# Supplementary Note: Sequential Mutation of a Nanobody Against a Plant Glucosyltransferase

The surface covered by the binder is a patch of helices and loops on a glucosyltransferase from the lamiids, a large group of flowering plants. It is mixed in character: methionine, leucine and valine side chains offer greasy contacts, while lysines, an arginine and several acids surround them with charge. The binder is a nanobody, a single antibody domain that reaches its target mainly through three loops, CDR1, CDR2 and CDR3. Every structure and every outcome below was computed by a structure prediction model, and none has been tested at the bench.

Target sequence: MNWLDEQEPNSVIFVSFGTTTTFSDEQIKEIAIGLEKSEQRFIWVLREADKGNIFTGESREVELPERYEERVGKRGLIVRDWAPQLEILGHESTGGFMSHCGWNSCMESISMGVPILAWPMHSDQPRNAVLVTEVLKIGVELRDWAKRDELVSSVAVAECVKRLMDSAEGDEMRKRVMELSKSVVDGGGSGREMASFIAHITR

Starting nanobody sequence: QVQLVESGGGLVQPGGSLRLSCAASRSRFKPLERGWYRQAPGKERESVASHDTYGSTDYADSVKGRFTISRDNAKNTVYLQMNSLKPEDTAVYYCTTLLVIGNTLSWGQGTQVTVSS

This is the structural model for those sequences.
Amino acid sequence: MNWLDEQEPNSVIFVSFGTTTTFSDEQIKEIAIGLEKSEQRFIWVLREADKGNIFTGESREVELPERYEERVGKRGLIVRDWAPQLEILGHESTGGFMSHCGWNSCMESISMGVPILAWPMHSDQPRNAVLVTEVLKIGVELRDWAKRDELVSSVAVAECVKRLMDSAEGDEMRKRVMELSKSVVDGGGSGREMASFIAHITR
Amino acid sequence: QVQLVESGGGLVQPGGSLRLSCAASRSRFKPLERGWYRQAPGKERESVASHDTYGSTDYADSVKGRFTISRDNAKNTVYLQMNSLKPEDTAVYYCTTLLVIGNTLSWGQGTQVTVSS
């Protein structure tokens, strides 16, 4: 949290893919390089669980590109353990969320007024990604679900991060999601009612 | 946690005007809404005016047409322009902020407005 307090409003993208997501070493490297090339500020939760299957596979340490943390310096923060997701999303400095689009993460992002870079991995996540990008128009599709077998390149990552964090389109999304957040808090269409409506239309 | 400092209260004759100001410290969490409440002696606090982050304003029926809420984002300050003041407007006026986290209002210390001959 102290690192966030030093950042400009809406200048940081939060990157987290949930607790059951597994990436190849190559995909991790492309994400890392893409975040670096974006020239945007980021927090990336990169846990040991992201490296392997908890029941069947061997876990191995994920190696970032050579001298990666040195090159990104104070612009990027790697969190290798637990991070307070809701407080990070609610922080004034957090302006975007690269997410697997688990339902709870989508609801937290909406409630905290943060637009989403969608990276669906499995389960209901592709449907949730469509909800946030096409129906609510508060996000950008980073990983095309139809091309889910393809590596997402560092160029694609960098371009989508810039589109969300450093463009007029991204500013419009932040406005839309903050207006939606206000509706959830006001209780006229209460947070429970909005969550139920969104859940219904995404099943 | 946001700190709110009101100013601009005072004594004024009926029909007069006052402009209240509320400066806010930088908030750790995103603000949703800024507003003004008032509490007359022996009465409960009531909402007077509100301004959400993206442009919507709302007013109590008793002040519509006489009071205007506005904001200066560069100074992180909201204002309440109070015109055509009546004795019934006599109260302590409180500045408020609602944040995305916590679901409770933050309050200033209040500034006294007295409308009397």

Residues are numbered sequentially along each chain, not by an antibody scheme. In the starting model, CDR1 did much of the work. Binder Arg28 formed a salt bridge with target Asp5, Lys30 hydrogen-bonded to the target backbone around Leu89 to Thr94, and Glu33 paired with target Lys182. Tyr54 of CDR2 lay on target Lys175 and Met178, and Val100 and Ile101 of CDR3 lay against target Met112. Each trial changed the best design so far, beginning with this one.

## 1. Trial 1: Phe29 to Met, Ile101 to Thr

Phe29 in CDR1 touched target Met1, Glu87, Gly90 and His91, while Ile101 in CDR3 touched Glu87 and Met112. After both mutations, the binder was predicted to show a loss in affinity relative to the best design so far, which stayed unchanged. Neither new side chain was placed reliably. Threonine is more polar than isoleucine and may have suited Met112 less well, but the two effects cannot be separated.

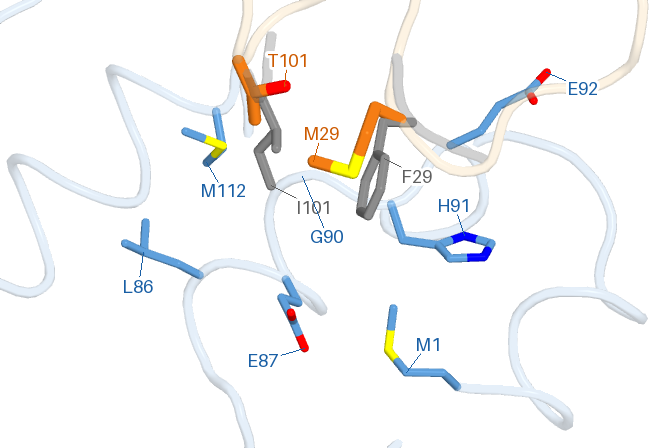
Phe29 to Met and Ile101 to Thr, with the old side chains in gray, the new ones in orange and target residues including Met1, Glu87, His91 and Met112 in blue. These views use one predicted model apiece and draw its polar contacts as dashes; the text goes by what most predictions agree on, which may be fewer bonds.

## 2. Trial 2: Phe29 to Tyr, Asp52 to Leu, Val100 to Leu

Phe29 had the contacts described above. Asp52 in CDR2 had no steady contact with the target, and Val100 in CDR3 touched Gly90 and Met112. Curator note: with the three mutations in place, the binder was predicted plausibly to bind the target better, and all three were carried forward. Tyr29 kept Glu87 and Gly90, Leu52 reached Lys182, and Leu100 touched Met112 and Met178. Tyr54 also gained a hydrogen bond to target Asn10. The larger leucine at 100 probably offered more greasy surface to the methionines, though no single mutation can claim the gain.

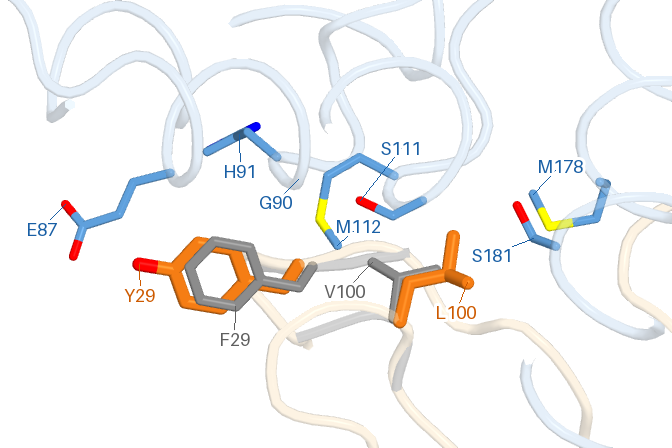
Phe29 to Tyr and Val100 to Leu, drawn with target residues including Glu87, Gly90, Met112 and Met178.

## 3. Trial 3: Arg28 to Thr, Tyr54 to Asp

Arg28 held its salt bridge with target Asp5, touched Met1 and His91, and shared a backbone hydrogen bond with Glu92. Tyr54 was hydrogen-bonded to Asn10 and lay on Arg174, Lys175 and Met178. Introduced into the best design so far, the pair was predicted to produce a large loss in binding, and it was not kept. The model gave no dependable position for either new residue. Threonine carries no charge to pair with Asp5, which probably contributed; how much Asp54 added is unknown.

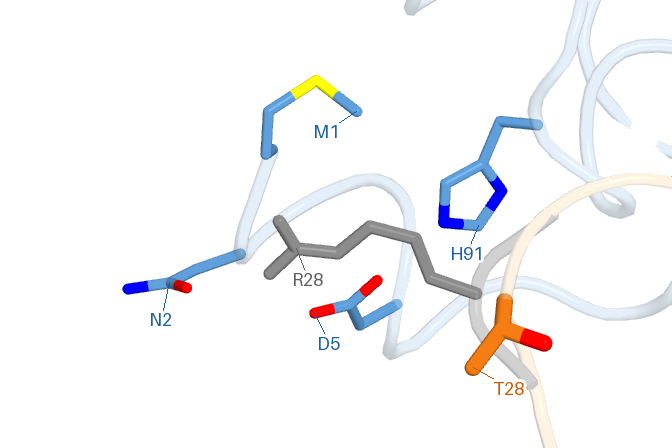
Arg28 to Thr, drawn with target Met1, Asn2, Asp5 and His91.

## 4. Trial 4: Lys30 to Gly, Leu100 to Asn

The Lys30 side chain hydrogen-bonded to the backbone of target Leu89, His91 and Thr94 and touched His91, while its own backbone bonded to that of Gly90. Leu100 touched Met112 and Met178. Lys30 to Gly with Leu100 to Asn was predicted to be a large loss for binding, so the earlier design stood. Neither replacement settled into a trustworthy position. Glycine has no side chain with which to replace the lysine's hydrogen bonds, a likely part of the cause, and asparagine is more polar than leucine.

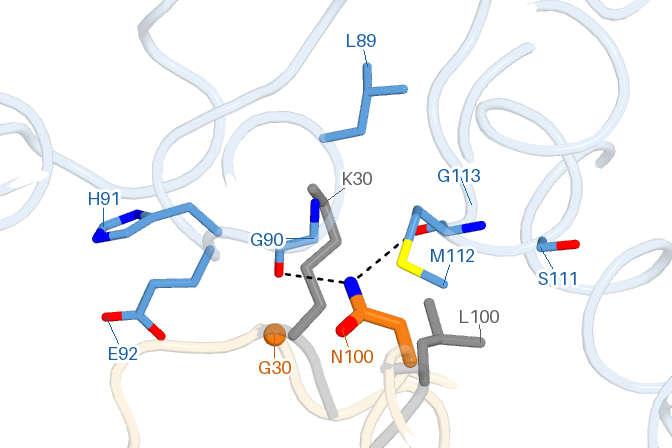
Lys30 to Gly and Leu100 to Asn, drawn with target residues including Leu89, His91, Glu92 and Met112.

## 5. Trial 5: Leu100 to Trp, Ile101 to Ser

These neighbors in CDR3 both touched target Met112; Leu100 also reached Met178, and Ile101 reached Glu87. After the two mutations, the binder was predicted to show a large loss in affinity relative to the best design so far, which was retained. The new residues could not be located with confidence. Tryptophan is much bulkier than leucine, and serine is smaller and more polar than isoleucine, so either change may have disturbed this greasy contact.

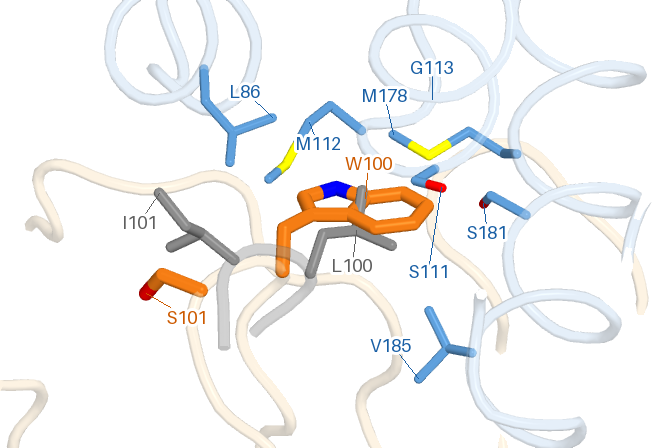
Leu100 to Trp and Ile101 to Ser, drawn with target residues including Leu86, Met112, Met178 and Val185.

## 6. Trial 6: Tyr29 to Arg, Lys30 to Arg, Leu100 to Ser

Tyr29 touched target Glu87 and Gly90, Lys30 hydrogen-bonded to the backbone of Leu89, His91 and Thr94, and Leu100 lay against Met112 and Met178. Curator note: with all three mutations in place, the binder was predicted plausibly to bind the target much worse, and they were dropped. No reliable contacts could be read for the new side chains. Arg30 kept the positive charge of lysine, so charge alone did not preserve binding in this combination. The loss of leucine's greasy surface at 100 may have mattered too.

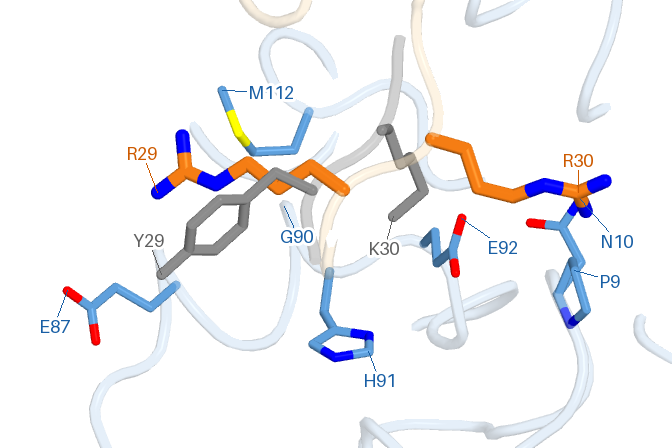
Tyr29 to Arg and Lys30 to Arg, laid onto the earlier design's pose, with target residues including Glu87, Gly90, His91 and Glu92.

## 7. Trial 7: Leu100 to Tyr, Ile101 to Thr

Leu100 still touched target Met112 and Met178, and Ile101 still touched Glu87 and Met112. Introduced into the best design so far, the two mutations were predicted to produce a large loss in binding, leaving that design in place. The model was unsure where either new residue sat. Tyrosine is larger than leucine and threonine more polar than isoleucine; either difference could have weakened the fit against Met112.

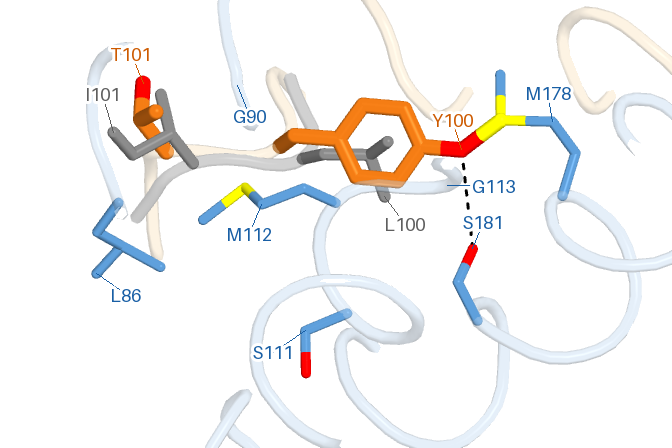
Leu100 to Tyr and Ile101 to Thr, drawn with target residues including Leu86, Met112, Met178 and Ser181.

## 8. Trial 8: Thr53 to Trp, Leu100 to Arg

Thr53 in CDR2 and Leu100 in CDR3 shared a neighbor, target Met178, and Leu100 also touched Met112. Thr53 to Trp with Leu100 to Arg was predicted to be a large loss for binding and was set aside. Neither side chain had a confident new position. Arginine brings a positive charge to a place where leucine had met two methionines, a plausible cause, but the much larger residue at 53 may have contributed as well.

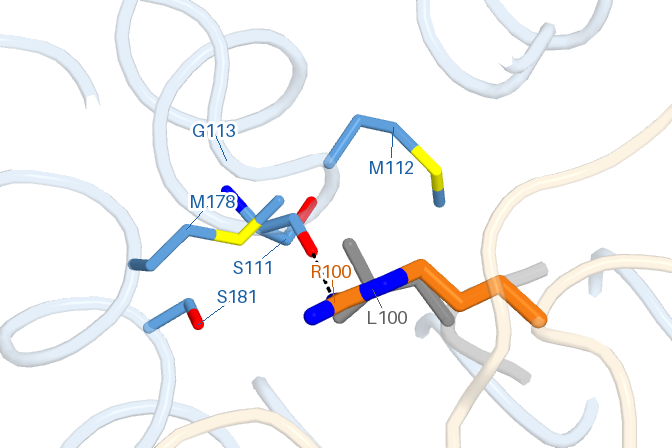
Leu100 to Arg, drawn with target Ser111, Met112, Gly113, Met178 and Ser181.

## 9. Trial 9: Pro31 to Leu, Leu98 to Tyr

Both residues sat at the margin of the interface: Pro31 in CDR1 only grazed target Met178, and Leu98 in CDR3 only grazed Val185. After these mutations, the binder was predicted to show a gain in affinity over the best design so far, and both were carried forward. Leu31 made no more of Met178 than proline had, but Tyr98 settled against Val185, and Glu33 regained packing against Lys182. The larger aromatic ring at 98 probably helped, although the trial did not test it alone.

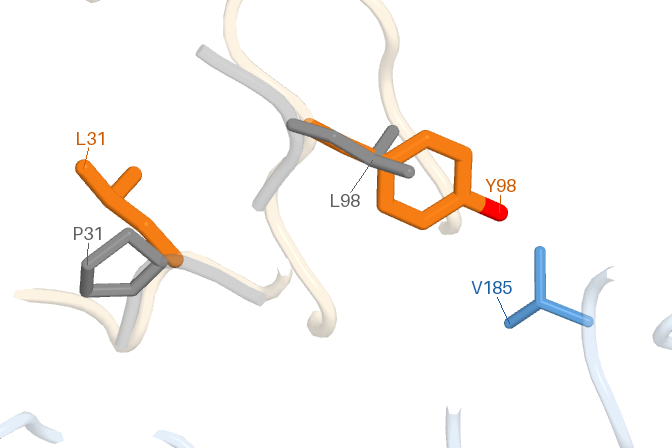
Leu98 to Tyr and Pro31 to Leu, drawn with target Val185.

## 10. Trial 10: Lys30 to Leu, Tyr54 to Trp

Lys30 supplied its side-chain hydrogen bonds to the backbone of target Leu89, His91 and Thr94. Tyr54 was bonded to Asn10 and lay on Arg174, Lys175 and Met178. Curator note: with both mutations in place, the binder was predicted plausibly to bind the target much worse, so neither was retained. Their new contacts could not be determined. Leucine cannot form the hydrogen bonds that lysine made, which likely hurt; the contribution of Trp54 remains open.

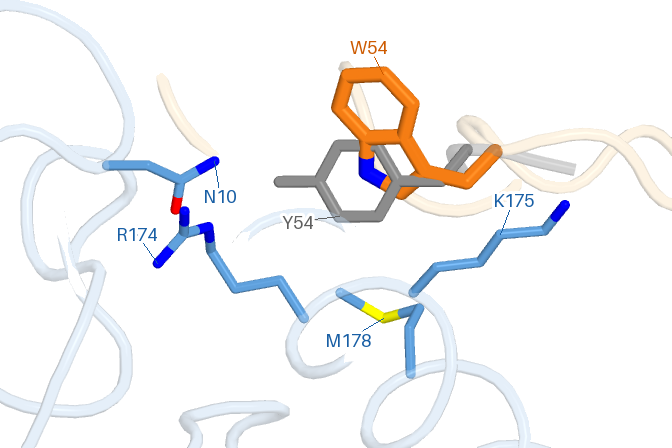
Tyr54 to Trp, laid onto the earlier design's pose, with target Asn10, Arg174, Lys175 and Met178.

## 11. Trial 11: Leu31 to Phe, Leu32 to Tyr, Glu33 to Asn

These three neighbors lie in CDR1. Leu31 grazed target Met178, Leu32 touched Met178, Lys182 and Val185, and Glu33 held a salt bridge with Lys182. Introduced into the best design so far, the three mutations were predicted to produce a large loss in binding, and the design was left as it was. None of the new residues was modelled with confidence. Asparagine has no charge to pair with Lys182, one likely factor among three simultaneous changes.

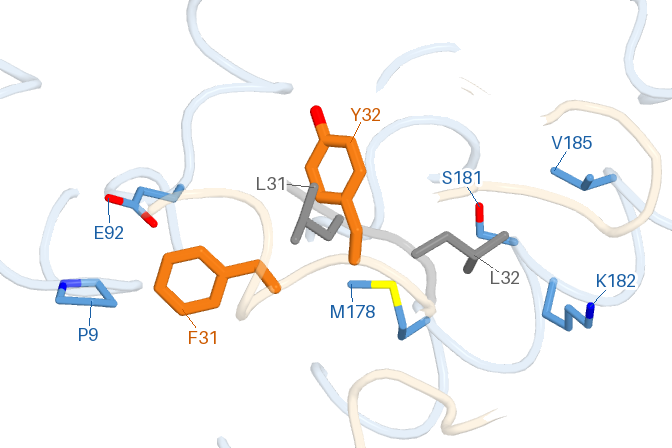
Leu32 to Tyr and Leu31 to Phe, laid onto the earlier design's pose, with target residues including Met178, Lys182 and Val185.

## 12. Trial 12: Tyr29 to Phe, Tyr54 to Gly

Tyr29 touched target Met1, Glu87 and Gly90, and Tyr54 kept its hydrogen bond to Asn10 and its contacts with Arg174, Lys175 and Met178. Tyr29 to Phe with Tyr54 to Gly was predicted to be a large loss for binding, and the pair was rejected. Phe29 kept all three of its predecessor's contacts, whereas Gly54 merely brushed Lys175. Packing by Glu33 on Lys182 and by Leu52 on Glu179 also disappeared. Losing the whole side chain at 54 is the likelier cause, but Phe29 cannot be cleared.

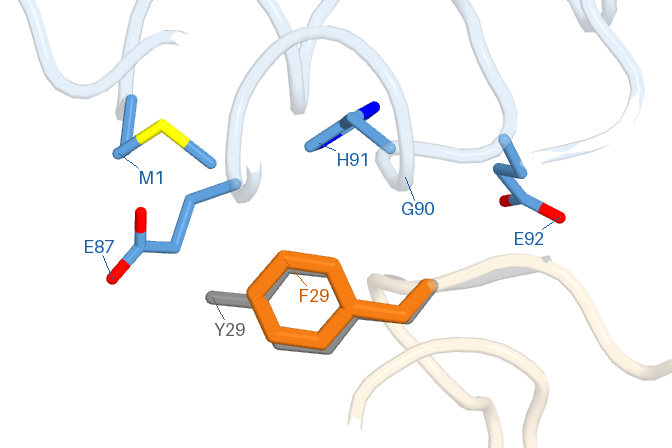
Tyr29 to Phe, drawn with target Met1, Glu87, Gly90, His91 and Glu92.

## 13. Trial 13: Tyr29 to Met, Leu32 to Ile

Tyr29 touched target Met1, Glu87 and Gly90; Leu32 touched Met178, Lys182 and Val185. After the two mutations, the binder was predicted to show a large loss in affinity relative to the best design so far, which remained the reference. Met29 exchanged Met1 for His91, and Ile32 lost Val185. Arg28 gave up its salt bridge with Asp5 for hydrogen bonds to the backbone of Asp5 and Gln7. Losing that charge pairing may have contributed, but these modest shifts do not fully explain so large a drop.

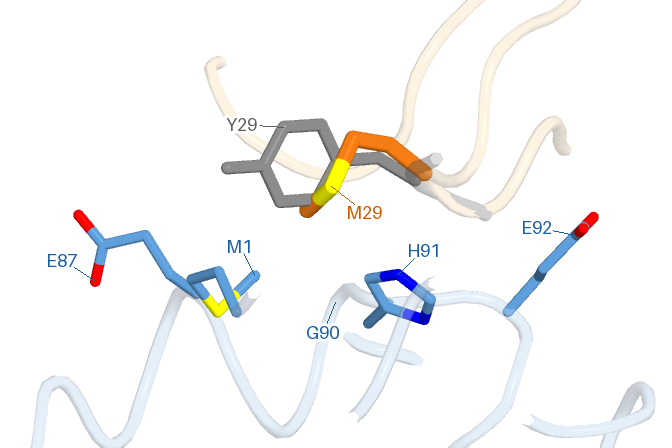
Tyr29 to Met, drawn with target Met1, Glu87, Gly90, His91 and Glu92.

## 14. Trial 14: Tyr98 to Trp, Ile101 to Arg

Tyr98 rested on target Val185, and Ile101 touched Glu87 and Met112. Curator note: with both mutations in place, the binder was predicted plausibly to bind the target much worse, and it was not adopted. Trp98 still met Val185. Arg101 formed a salt bridge with Glu87 and touched Leu86 and Met112, while Tyr29 lost its packing on Met1 and Glu87 but gained a hydrogen bond to Glu87. The new salt bridge evidently did not compensate, perhaps because a charged residue had replaced a greasy one beside Met112.

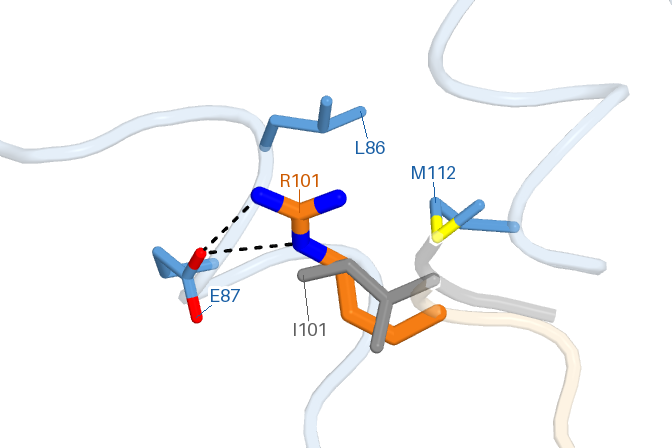
Ile101 to Arg, drawn with target Leu86, Glu87 and Met112.

## 15. Trial 15: Glu33 to Tyr, Leu105 to Gln

Glu33 packed on target Lys182 and formed a salt bridge with it; Leu105, in CDR3, had no steady contact with the target. Introduced into the best design so far, the two mutations were predicted to produce a gain in binding, and both were carried forward. Tyr33 gave up the salt bridge but still packed on Lys182, and Gln105 remained out of contact. Lys30 gained packing on His91, Glu92 and Met178. The broad tyrosine ring may have offset the lost charge pairing, though the share due to Gln105 is unknown.

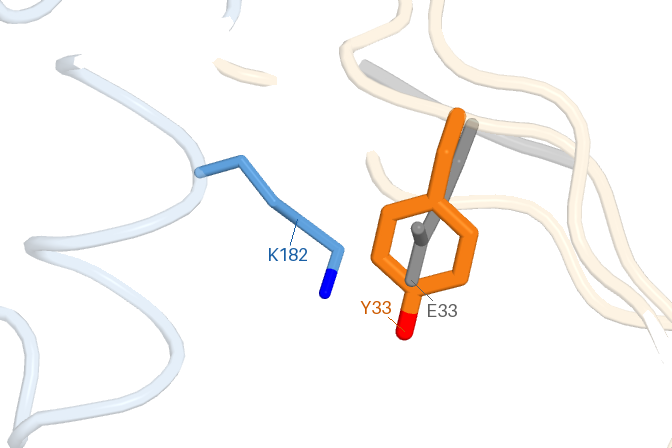
Glu33 to Tyr, drawn with target Lys182.

## 16. Trial 16: Leu32 to Ser, Tyr54 to His, Gly55 to Trp

Leu32 now touched target Ser181, Lys182 and Val185. Tyr54 held Asn10 by a hydrogen bond and lay on Arg174, Lys175 and Met178, while its neighbor Gly55 barely met Lys175. Leu32 to Ser, Tyr54 to His and Gly55 to Trp were together predicted to be a large loss for binding, and none was kept. Ser32 made only faint contact, and His54 and Trp55 had no steady partners. Serine's smaller, more polar side chain probably explains the weakened contact at 32.

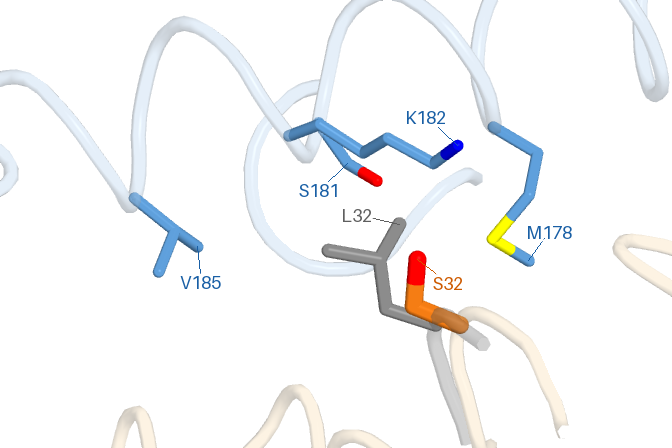
Leu32 to Ser, drawn with target Met178, Ser181, Lys182 and Val185.

## 17. Trial 17: Tyr29 to Phe, Leu32 to Tyr

Tyr29 touched target Met1, Glu87 and Gly90, and Leu32 touched Ser181, Lys182 and Val185. After both mutations, the binder was predicted to show a large loss in affinity relative to the best design so far, which therefore stood. Phe29 kept its predecessor's contacts and added His91. Tyr32 moved to Met178 and Lys182, and packing by Lys30 on Met178, Tyr33 on Lys182 and Leu52 on Glu179 was lost. The bulkier residue at 32 may have disturbed its neighbors, but the contacts do not settle the cause.

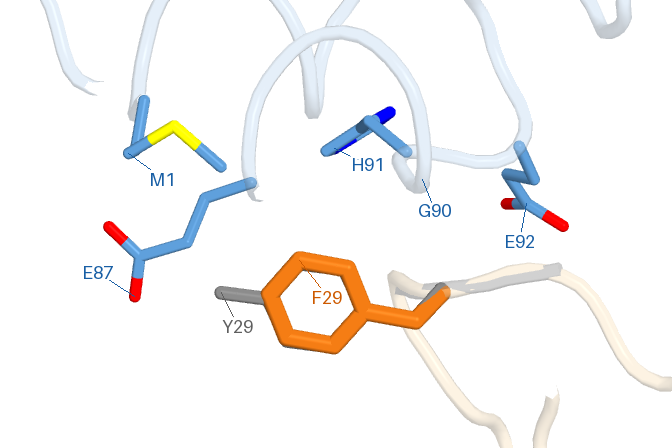
Tyr29 to Phe, drawn with target Met1, Glu87, Gly90, His91 and Glu92.

## The final design

The best design overall was the one reached in Trial 15, predicted to bind far better than the starting nanobody. It carries Tyr29, Leu31, Tyr33, Leu52, Tyr98, Leu100 and Gln105.

Final nanobody sequence: QVQLVESGGGLVQPGGSLRLSCAASRSRYKLLYRGWYRQAPGKERESVASHLTYGSTDYADSVKGRFTISRDNAKNTVYLQMNSLKPEDTAVYYCTTYLLIGNTQSWGQGTQVTVSS

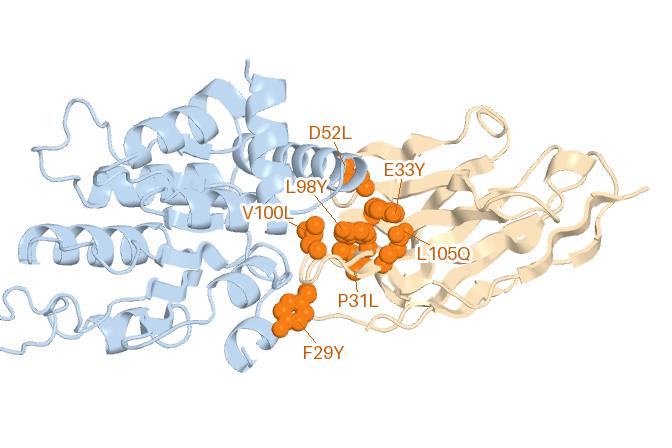
The whole final complex, with the target in pale blue, the binder in pale orange and the side chains that differ from the start as orange spheres.

## What this target wants from a binder

Every trial combined at least two mutations, so these lessons describe what the predictions favor, not proven effects of single residues.

In CDR1, they favor a positive charge at 28 to pair with target Asp5, and lysine at 30 to hydrogen-bond to the target backbone; glycine, leucine and even arginine at 30 all appeared in losing combinations. Tyrosine is favored at 29, although phenylalanine kept similar contacts and the reason for the preference is unclear. Leucine suits 32, where tyrosine, isoleucine and serine all came with losses. At 33, either glutamate or tyrosine can engage Lys182, with tyrosine part of the better design.

In CDR2, Tyr54 is best left alone: aspartate, tryptophan, glycine and histidine each accompanied a large loss. Leu52 adds contact with Glu179 and Lys182.

In CDR3, the surface around Met112 and Met178 favors medium-sized greasy side chains, leucine at 100 and isoleucine at 101. Polar, charged or bulky aromatic replacements at 100, and polar or charged ones at 101, are best avoided. Tyrosine at 98 gives useful contact with Val185.